# Side-chain replacements in a minibinder against FliS

The target was the flagellar protein FliS from Rhodobacterales.

Target sequence: MNYAFARDQYRKSKNAALSSLSDPHEMIGLTLKELSRSLNALQNDNVTEEQRNLHLSKGFTAVYILQTSLDFEKGFEIASNLFKIYEFVREQLQKTLKRDVTTNLAVCSGILDEIIDAWRNIK

Starting binder sequence: MISKEAKEALKALKKYMNGEGEDLPEKYEKYIKLIKDQVKKAIKKAEELEDKYEELKKTGLSNDEVLEKFVELQDKAKKNFDQ

This is the structural model for those sequences.
Amino acid sequence: MNYAFARDQYRKSKNAALSSLSDPHEMIGLTLKELSRSLNALQNDNVTEEQRNLHLSKGFTAVYILQTSLDFEKGFEIASNLFKIYEFVREQLQKTLKRDVTTNLAVCSGILDEIIDAWRNIK
Amino acid sequence: MISKEAKEALKALKKYMNGEGEDLPEKYEKYIKLIKDQVKKAIKKAEELEDKYEELKKTGLSNDEVLEKFVELQDKAKKNFDQ
């Protein structure tokens, strides 16, 4: 499967899943999984420039959704904590974009795995 | 290296999600219902920004420049989202 096809399937799957959902818990869960996939793809030493650009754009989009979905007035402490975590991930994606070798996407992937697991358990 | 702030936030989130304290699962369900429109609004705006990103790719700029402009568009939209 070439990357152009995979990108098109990702957009179609994302749009179909979101349009069929009325539950923001599921919308956020899908977005978290999409961010995790992009973080993992960016860690591949053999990533092409095309794949890097694709997953950077997807990663930034996922973080945008996750951060702008927060409500600090009604979310109390959990919204503030989630924002700080997403901002750390956004910072590592920015370092990756700038080709800064100090970026740490492996830490980001670990954090996302923990959030995804916890998110599924709360339903 | 994880920033100290991100590490502390992750620890606090895990404590919250493990139910240490009040009736956190019920409080979470209430919060999720309250933000439903905000989540849908965020997704719609993200789709608009992706369309602008695809337009930027046609401008002849390098891929790094296109991504940098995309992030700038996201940052501007984020500042205006709560208005």
């Amino acid at each position: 499967m070439n990357y152009a096809f995979a990108r098109d399937q990702y957009r179609k799957s994302k749009n179909a899943a979101l349009s069929s959902l009325s539950d923001p818990h599921e919308m956020i869960g899908l977005t978290l999984k999409e961010l995790s996939r992009s973080l993992n793809a960016l860690q591949n030493d053999n990533v092409t420039e095309e794949q890097r650009n694709l997953h950077l754009s997807k990663g930034f989009t996922a973080v945008y959704i996750l951060q702008t979905s927060l409500d600090f007035e009604k979310g109390f402490e959990i919204a503030s904590n989630l924002f700080k975590i997403y901002e750390f991930v956004r910072e590592q994606l920015q370092k990756t974009l700038k080709r800064d070798v100090t970026t740490n996407l492996a830490v980001c992937s670990g954090i996302l795995d923990e959030i995804i697991d916890a998110w599924r358990n709360i339903k | 290296m994880i920033s100290k702030e991100a590490k502390e936030a992750l620890k606090a989130l895990k404590k919250y999600m493990n139910g240490e304290g009040e009736d956190l699962p019920e409080k979470y369900e209430k919060y999720i219902k309250l933000i439903k429109d905000q989540v849908k609004k965020a997704i719609k705006k993200a789709e608009e920004l992706e369309d602008k990103y695809e337009e930027l790719k046609k401008t002849g700029l390098s891929n790094d420049e296109v991504l940098e402009k995309f992030v700038e568009l996201q940052d501007k939209a984020k500042k205006n989202f709560d208005q």

All structures were predicted, and each effect was judged by comparing computed interfaces rather than by measurement.

## Y28F

Swapping in Y28F gave a stronger predicted binder than the starting design. In binder helix 2, Tyr28 had rested against target Trp119 and Ile122, whereas Phe28 lay against target Ile78 and Ile122. This nonpolar patch probably suited a ring without a hydroxyl group. The mutant became the working design.

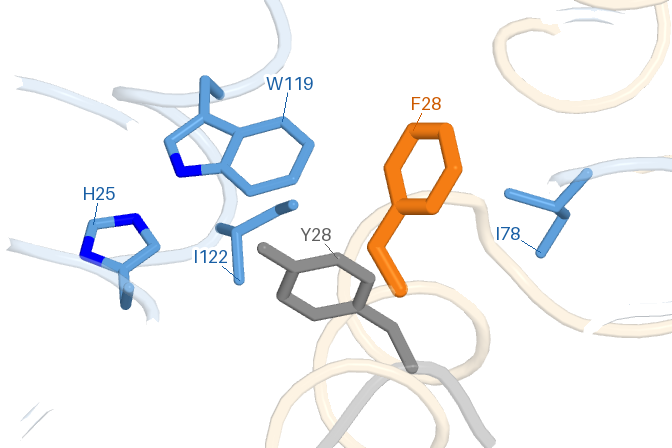
Y28F beside target His25, Ile78, Trp119 and Ile122, with the old side chain gray, the new one orange and target residues blue. In every panel, a dashed line is a polar contact in that particular model; a bond that most other predictions lack is treated as absent in the text.

## L24F

L24F seemed to leave predicted affinity intact. Leu24, in binder helix 2, had no consistent partner, while Phe24 reached target Ile122. Elsewhere, binder Tyr16 lost its hydrogen bond to target Glu77, which may have offset the gain. The replacement was not kept.

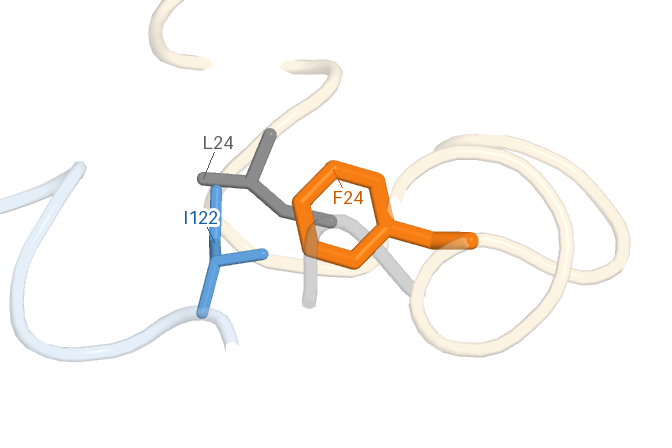
L24F near target Ile122, with the old binder superimposed on the new pose.

## K45A, Y53H, V71D and K78E

As a variant of the working design, the mutant with K45A, Y53H, V71D and K78E was a weaker predicted binder and was set aside. In binder helix 3, Asp71 gained a salt bridge to target Arg90, but Glu78 lacked the lysine's hydrogen bond to target Gln67. In helix 2, Ala45 still met target Tyr64, while His53 only grazed target Ser57. Placing the charge of Asp71 against target Phe60 may have been costly, although no replacement was tested alone.

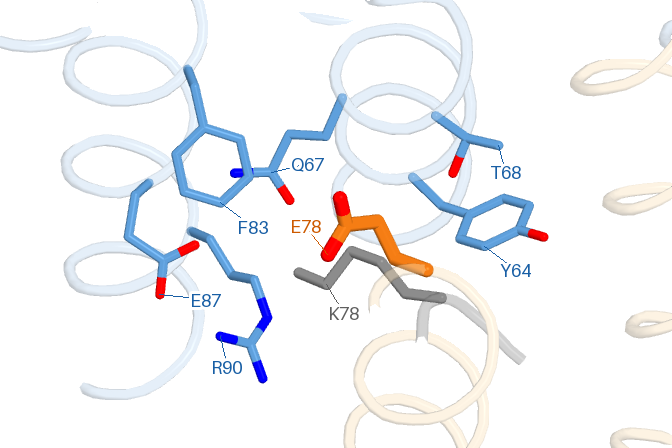
K78E with target Tyr64, Gln67, Thr68 and Arg90.

## Q74F

With Q74F in place, predicted binding was weaker than for the working design, which was retained. Gln74, in binder helix 3, had lain against target Phe60 and Tyr64 and hydrogen-bonded to the Phe60 backbone. Phenylalanine lost that bond and added contact with target Thr61. Its bulk may have disturbed its neighbors, since binder Leu49 parted from target Tyr64.

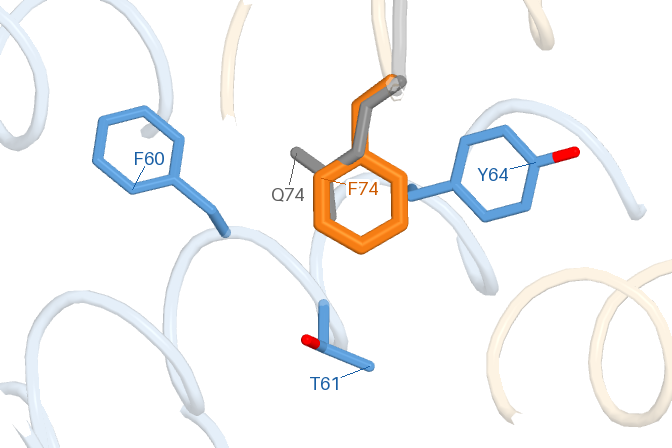
Q74F among target Phe60, Thr61 and Tyr64.

## A9E

The computed outcome of A9E was a complex of essentially unchanged stability. Ala9, in binder helix 1, had touched target Asn81, Lys84 and Ile85. Glutamate formed a hydrogen bond to the first and a salt bridge to the second, but binder Ile2 and Leu10 lost nonpolar contacts, perhaps cancelling the benefit. Alanine stayed.

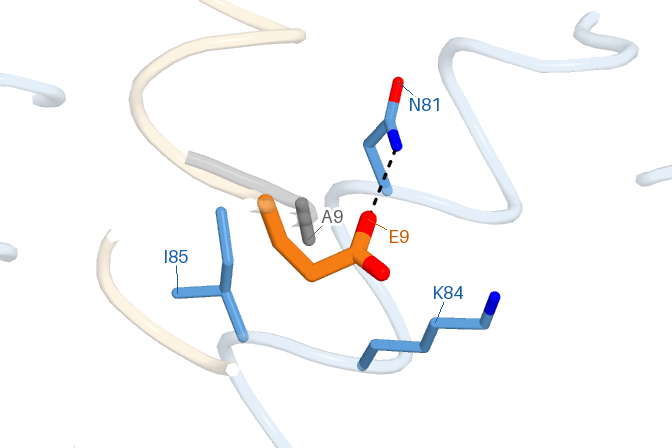
A9E beside target Asn81, Lys84 and Ile85.

## Q74L

Q74L was evaluated for its effect on binding, and the prediction was neutral. Binder Leu74 kept the contacts with target Phe60 and Tyr64 without the backbone hydrogen bond. That bond therefore appeared dispensable, pointing to size or shape as the difficulty with phenylalanine. The working design kept glutamine.

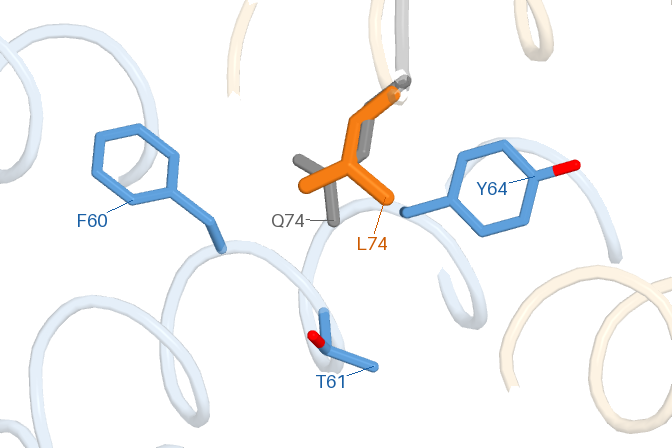
Q74L among target Phe60, Thr61 and Tyr64.

## I2W, K14N, Y31K and A46Y

Swapping in I2W, K14N, Y31K and A46Y left a far weaker predicted binder, which was dropped. It could not be placed reliably on the target, so its new contacts were unknown. Beforehand, binder Ile2 had touched target Phe88, binder Lys14 had paired with target Glu114, and binder Tyr31 had hydrogen-bonded to the backbone of target Asp71. Binder Ala46 had fitted against target Tyr64 and Ile65, where a tyrosine may have lacked room.

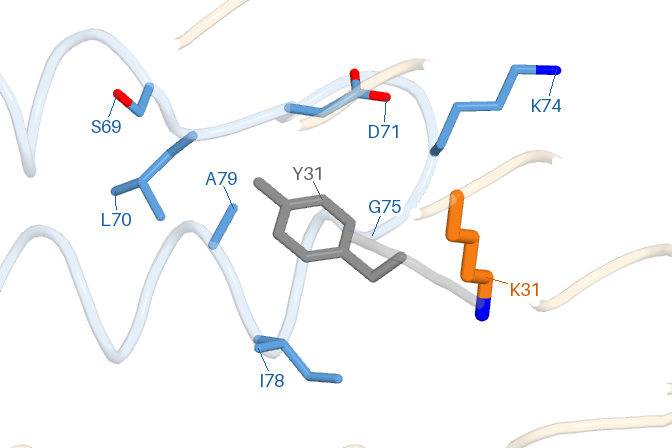
Y31K with target Asp71, Lys74, Gly75 and Ile78.

## Y53L

Y53L appeared to preserve the modelled affinity. Tyr53, in binder helix 2, had leaned on target Ser57, which leucine scarcely reached. The ring's contact thus seemed to contribute little, and the replacement was not adopted.

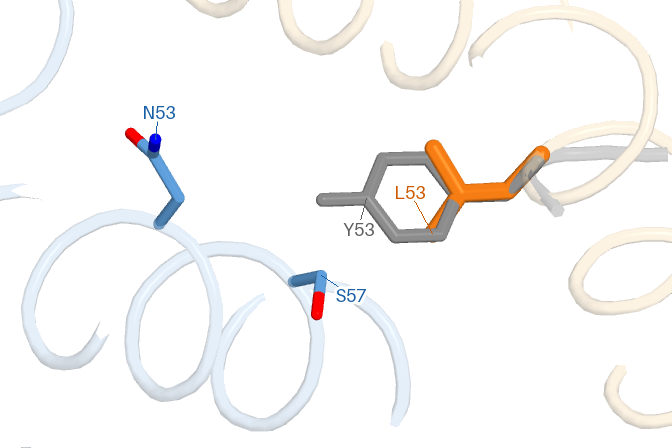
Y53L near target Asn53 and Ser57.

## E29K

As a variant of the working design, E29K was a stronger predicted binder. Glu29, in binder helix 2, had only brushed target Ile122, whereas lysine settled against it, plausibly through its longer hydrocarbon stem. Binder Leu10 also gained contact with target Glu114 and Ile115, although some other helix 1 packing was lost. This mutant became the working design.

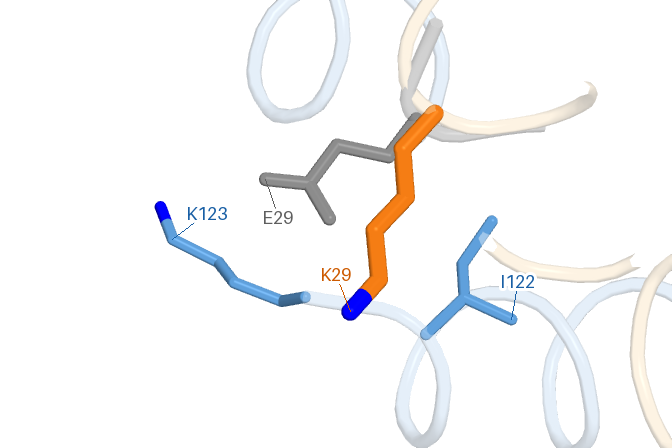
E29K beside target Ile122 and Lys123.

## Q74E

With Q74E in place, computed binding was about the same as for the working design. Binder Glu74 remained against target Phe60 and Tyr64, but its hydrogen bonding moved to target Thr61, which lost its bond to binder Glu50. The exchange was apparently an even one, and it was not carried forward.

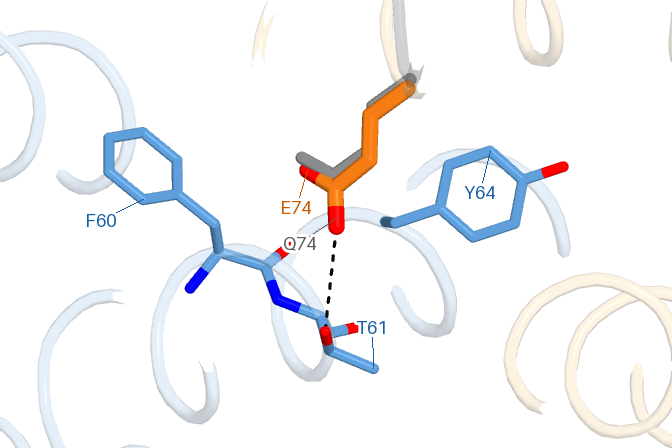
Q74E among target Phe60, Thr61 and Tyr64.

## E5W, I32Q, Y53N and L67M

The predicted outcome of E5W, I32Q, Y53N and L67M was a greatly destabilized complex. Ile32, in binder helix 2, had nestled among target Pro24, His25, Ile28 and Trp119, and glutamine retained only Pro24. Binder Asn53 hardly met target Ser57, while binder Trp5 and Met67 added contact with target Lys84 and Phe60, respectively. Lost nonpolar packing at position 32 was a plausible cause, though it was not isolated. None of these replacements was kept.

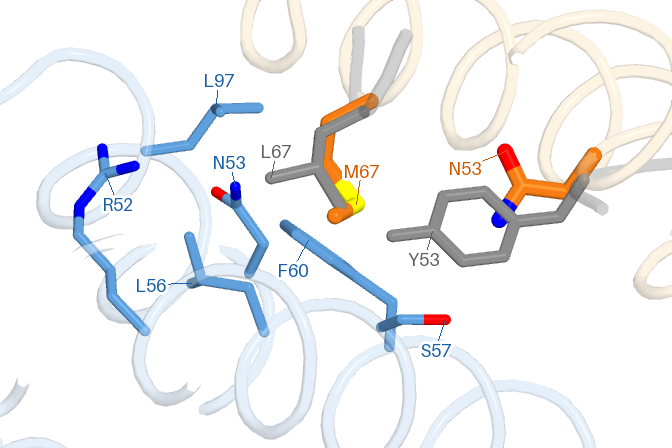
L67M and Y53N with target Asn53, Leu56, Ser57, Phe60 and Leu97.

## E50S

E50S was assessed for its effect on binding, and the computed verdict was neutral. Glu50, in binder helix 2, had made a salt bridge to target Arg11 and hydrogen bonds to target Asn15 and Thr61, all of which serine gave up. Such polar bonds may barely repay the cost of displacing water. The working design was unchanged.

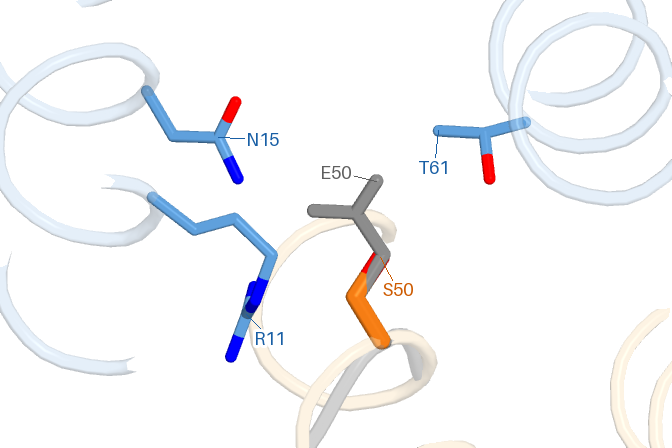
E50S near target Arg11, Asn15 and Thr61.

## L10F, A12S, F28I and A46L

Swapping in L10F, A12S, F28I and A46L produced a far weaker predicted binder, which was discarded. In binder helix 1, Phe10 lost the leucine's contact with target Ile115, and Ser12 remained peripheral. In binder helix 2, Ile28 lacked the ring's contact with target Trp119, while Leu46 extended to target Thr61. Poorer fit at these packed sites seemed likely, but the effects could not be separated.

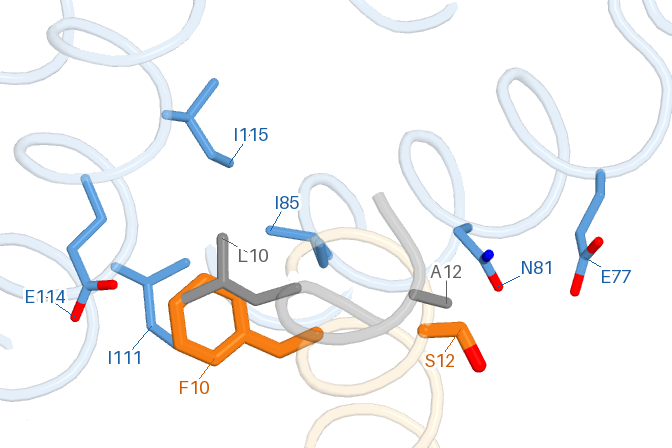
L10F and A12S with target Asn81, Ile85, Ile111, Glu114 and Ile115.

## P25K, I32L, K33F and Q38R

Together, P25K, I32L, K33F and Q38R seemed to enhance predicted affinity. All lay in binder helix 2. Pro25 had lacked a stable partner, whereas Lys25 touched target Ile122 and hydrogen-bonded to the backbone of target Asn121. Arg38 preserved the glutamine's bonds to the backbone of target Thr68 and Leu70 and added packing against the latter. Leu32 retained target His25 and Trp119, and position 33 stayed marginal. The added contacts may have helped, but credit belonged to the whole set, which entered the working design.

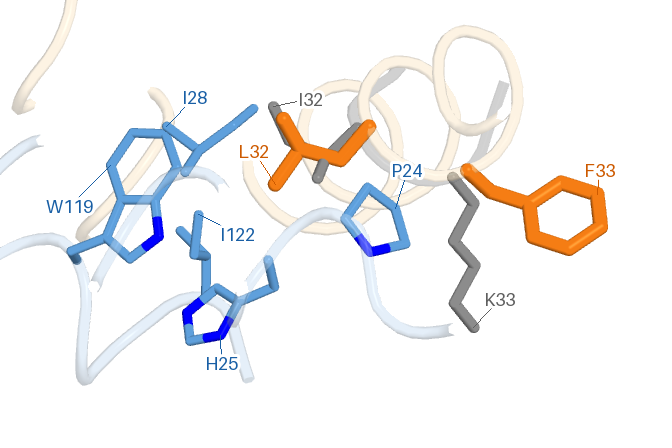
I32L and K33F near target Pro24, His25, Ile28 and Trp119.

## Y31R, L32K, I35V and D64F

As a variant of the working design, the mutant with Y31R, L32K, I35V and D64F was a weaker predicted binder. Binder Arg31 lost the tyrosine's bond to the target Asp71 backbone and turned to target His25, while binder Lys32 left target His25 and Trp119 for Lys74. Binder Val35 now met target Asp71, suggesting that this stretch had rearranged. In binder helix 3, Phe64 forfeited salt bridges to target Arg52 and Arg99. Either disruption could have mattered, and the mutant was set aside.

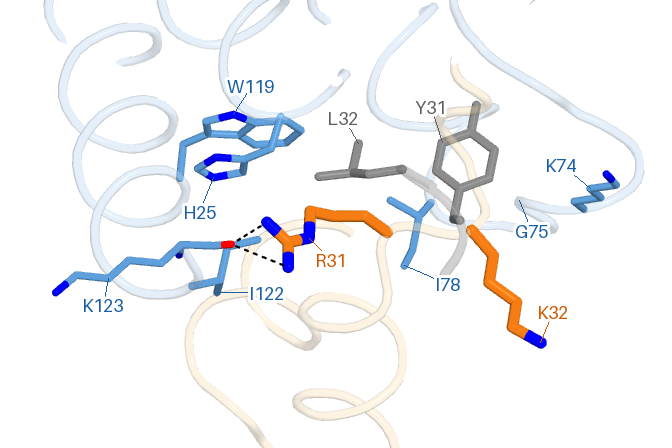
Y31R and L32K with target His25, Lys74, Trp119 and Ile122.

## A6V, M17P, K25L and L34W

With A6V, M17P, K25L and L34W in place, modelled binding was weaker than for the working design, which stood. Met17, in binder helix 1, had covered target Ala118, Trp119 and Ile122. Proline reached only Ala118 and may also have strained the helix. Binder Leu25 lost the hydrogen bond to target Asn121, while binder Val6 and Trp34 kept their predecessors' partners. The losses at 17 and 25 were the likelier causes, though neither was tested alone.

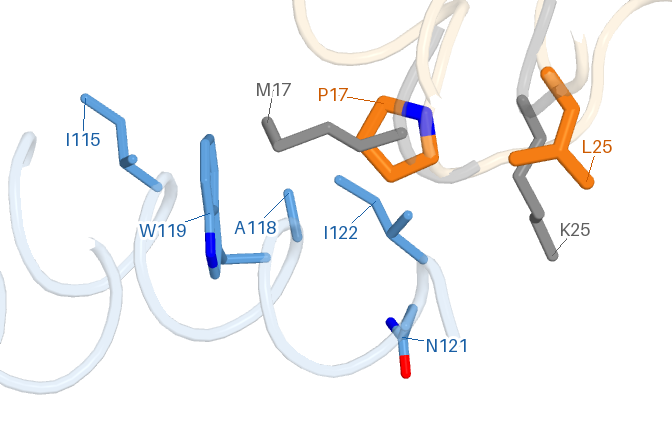
M17P and K25L beside target Ala118, Trp119, Asn121 and Ile122.

## The resulting design and the preferences of FliS

The best design carried P25K, Y28F, E29K, I32L, K33F and Q38R, and was predicted to bind far more strongly than the start.

Final binder sequence: MISKEAKEALKALKKYMNGEGEDLKEKFKKYLFLIKDRVKKAIKKAEELEDKYEELKKTGLSNDEVLEKFVELQDKAKKNFDQ

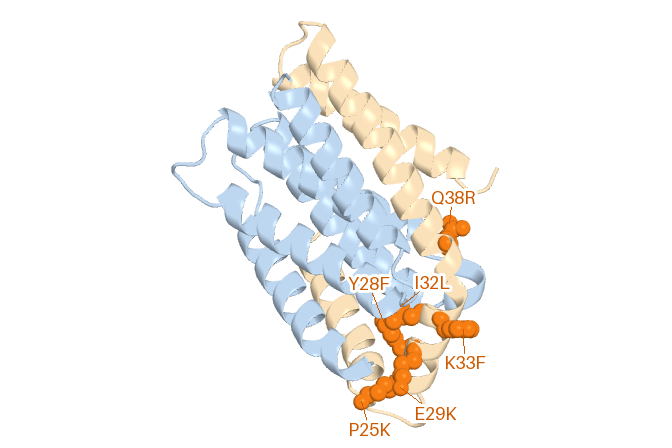
The whole final complex, with the target pale blue, the binder pale orange and side chains that differ from the start as orange spheres.

The predictions favored nonpolar coverage of target Ile78, Ile115, Trp119 and Ile122, supplied by binder Leu10, Leu13, Met17, Phe28 and an aliphatic residue at 32. Phe28 and Lys29 had the clearest support, each having helped alone. Binder Lys25 and Arg38, favored only as part of a group, joined Tyr31 in hydrogen-bonding to the target backbone. Against target Tyr64, the favored designs kept a small alanine at binder position 46, while position 74 accepted glutamine, leucine or glutamate.

The predictions disfavored phenylalanine at binder position 74. Less certainly, because the replacements came in groups, they also disfavored bulk at 46, polar residues at 32, proline at 17 and loss of the rings at 28 and 31. Adding a salt bridge at binder position 9 or removing one at 50 made little difference, so close nonpolar fit appeared the better guide to predicted affinity.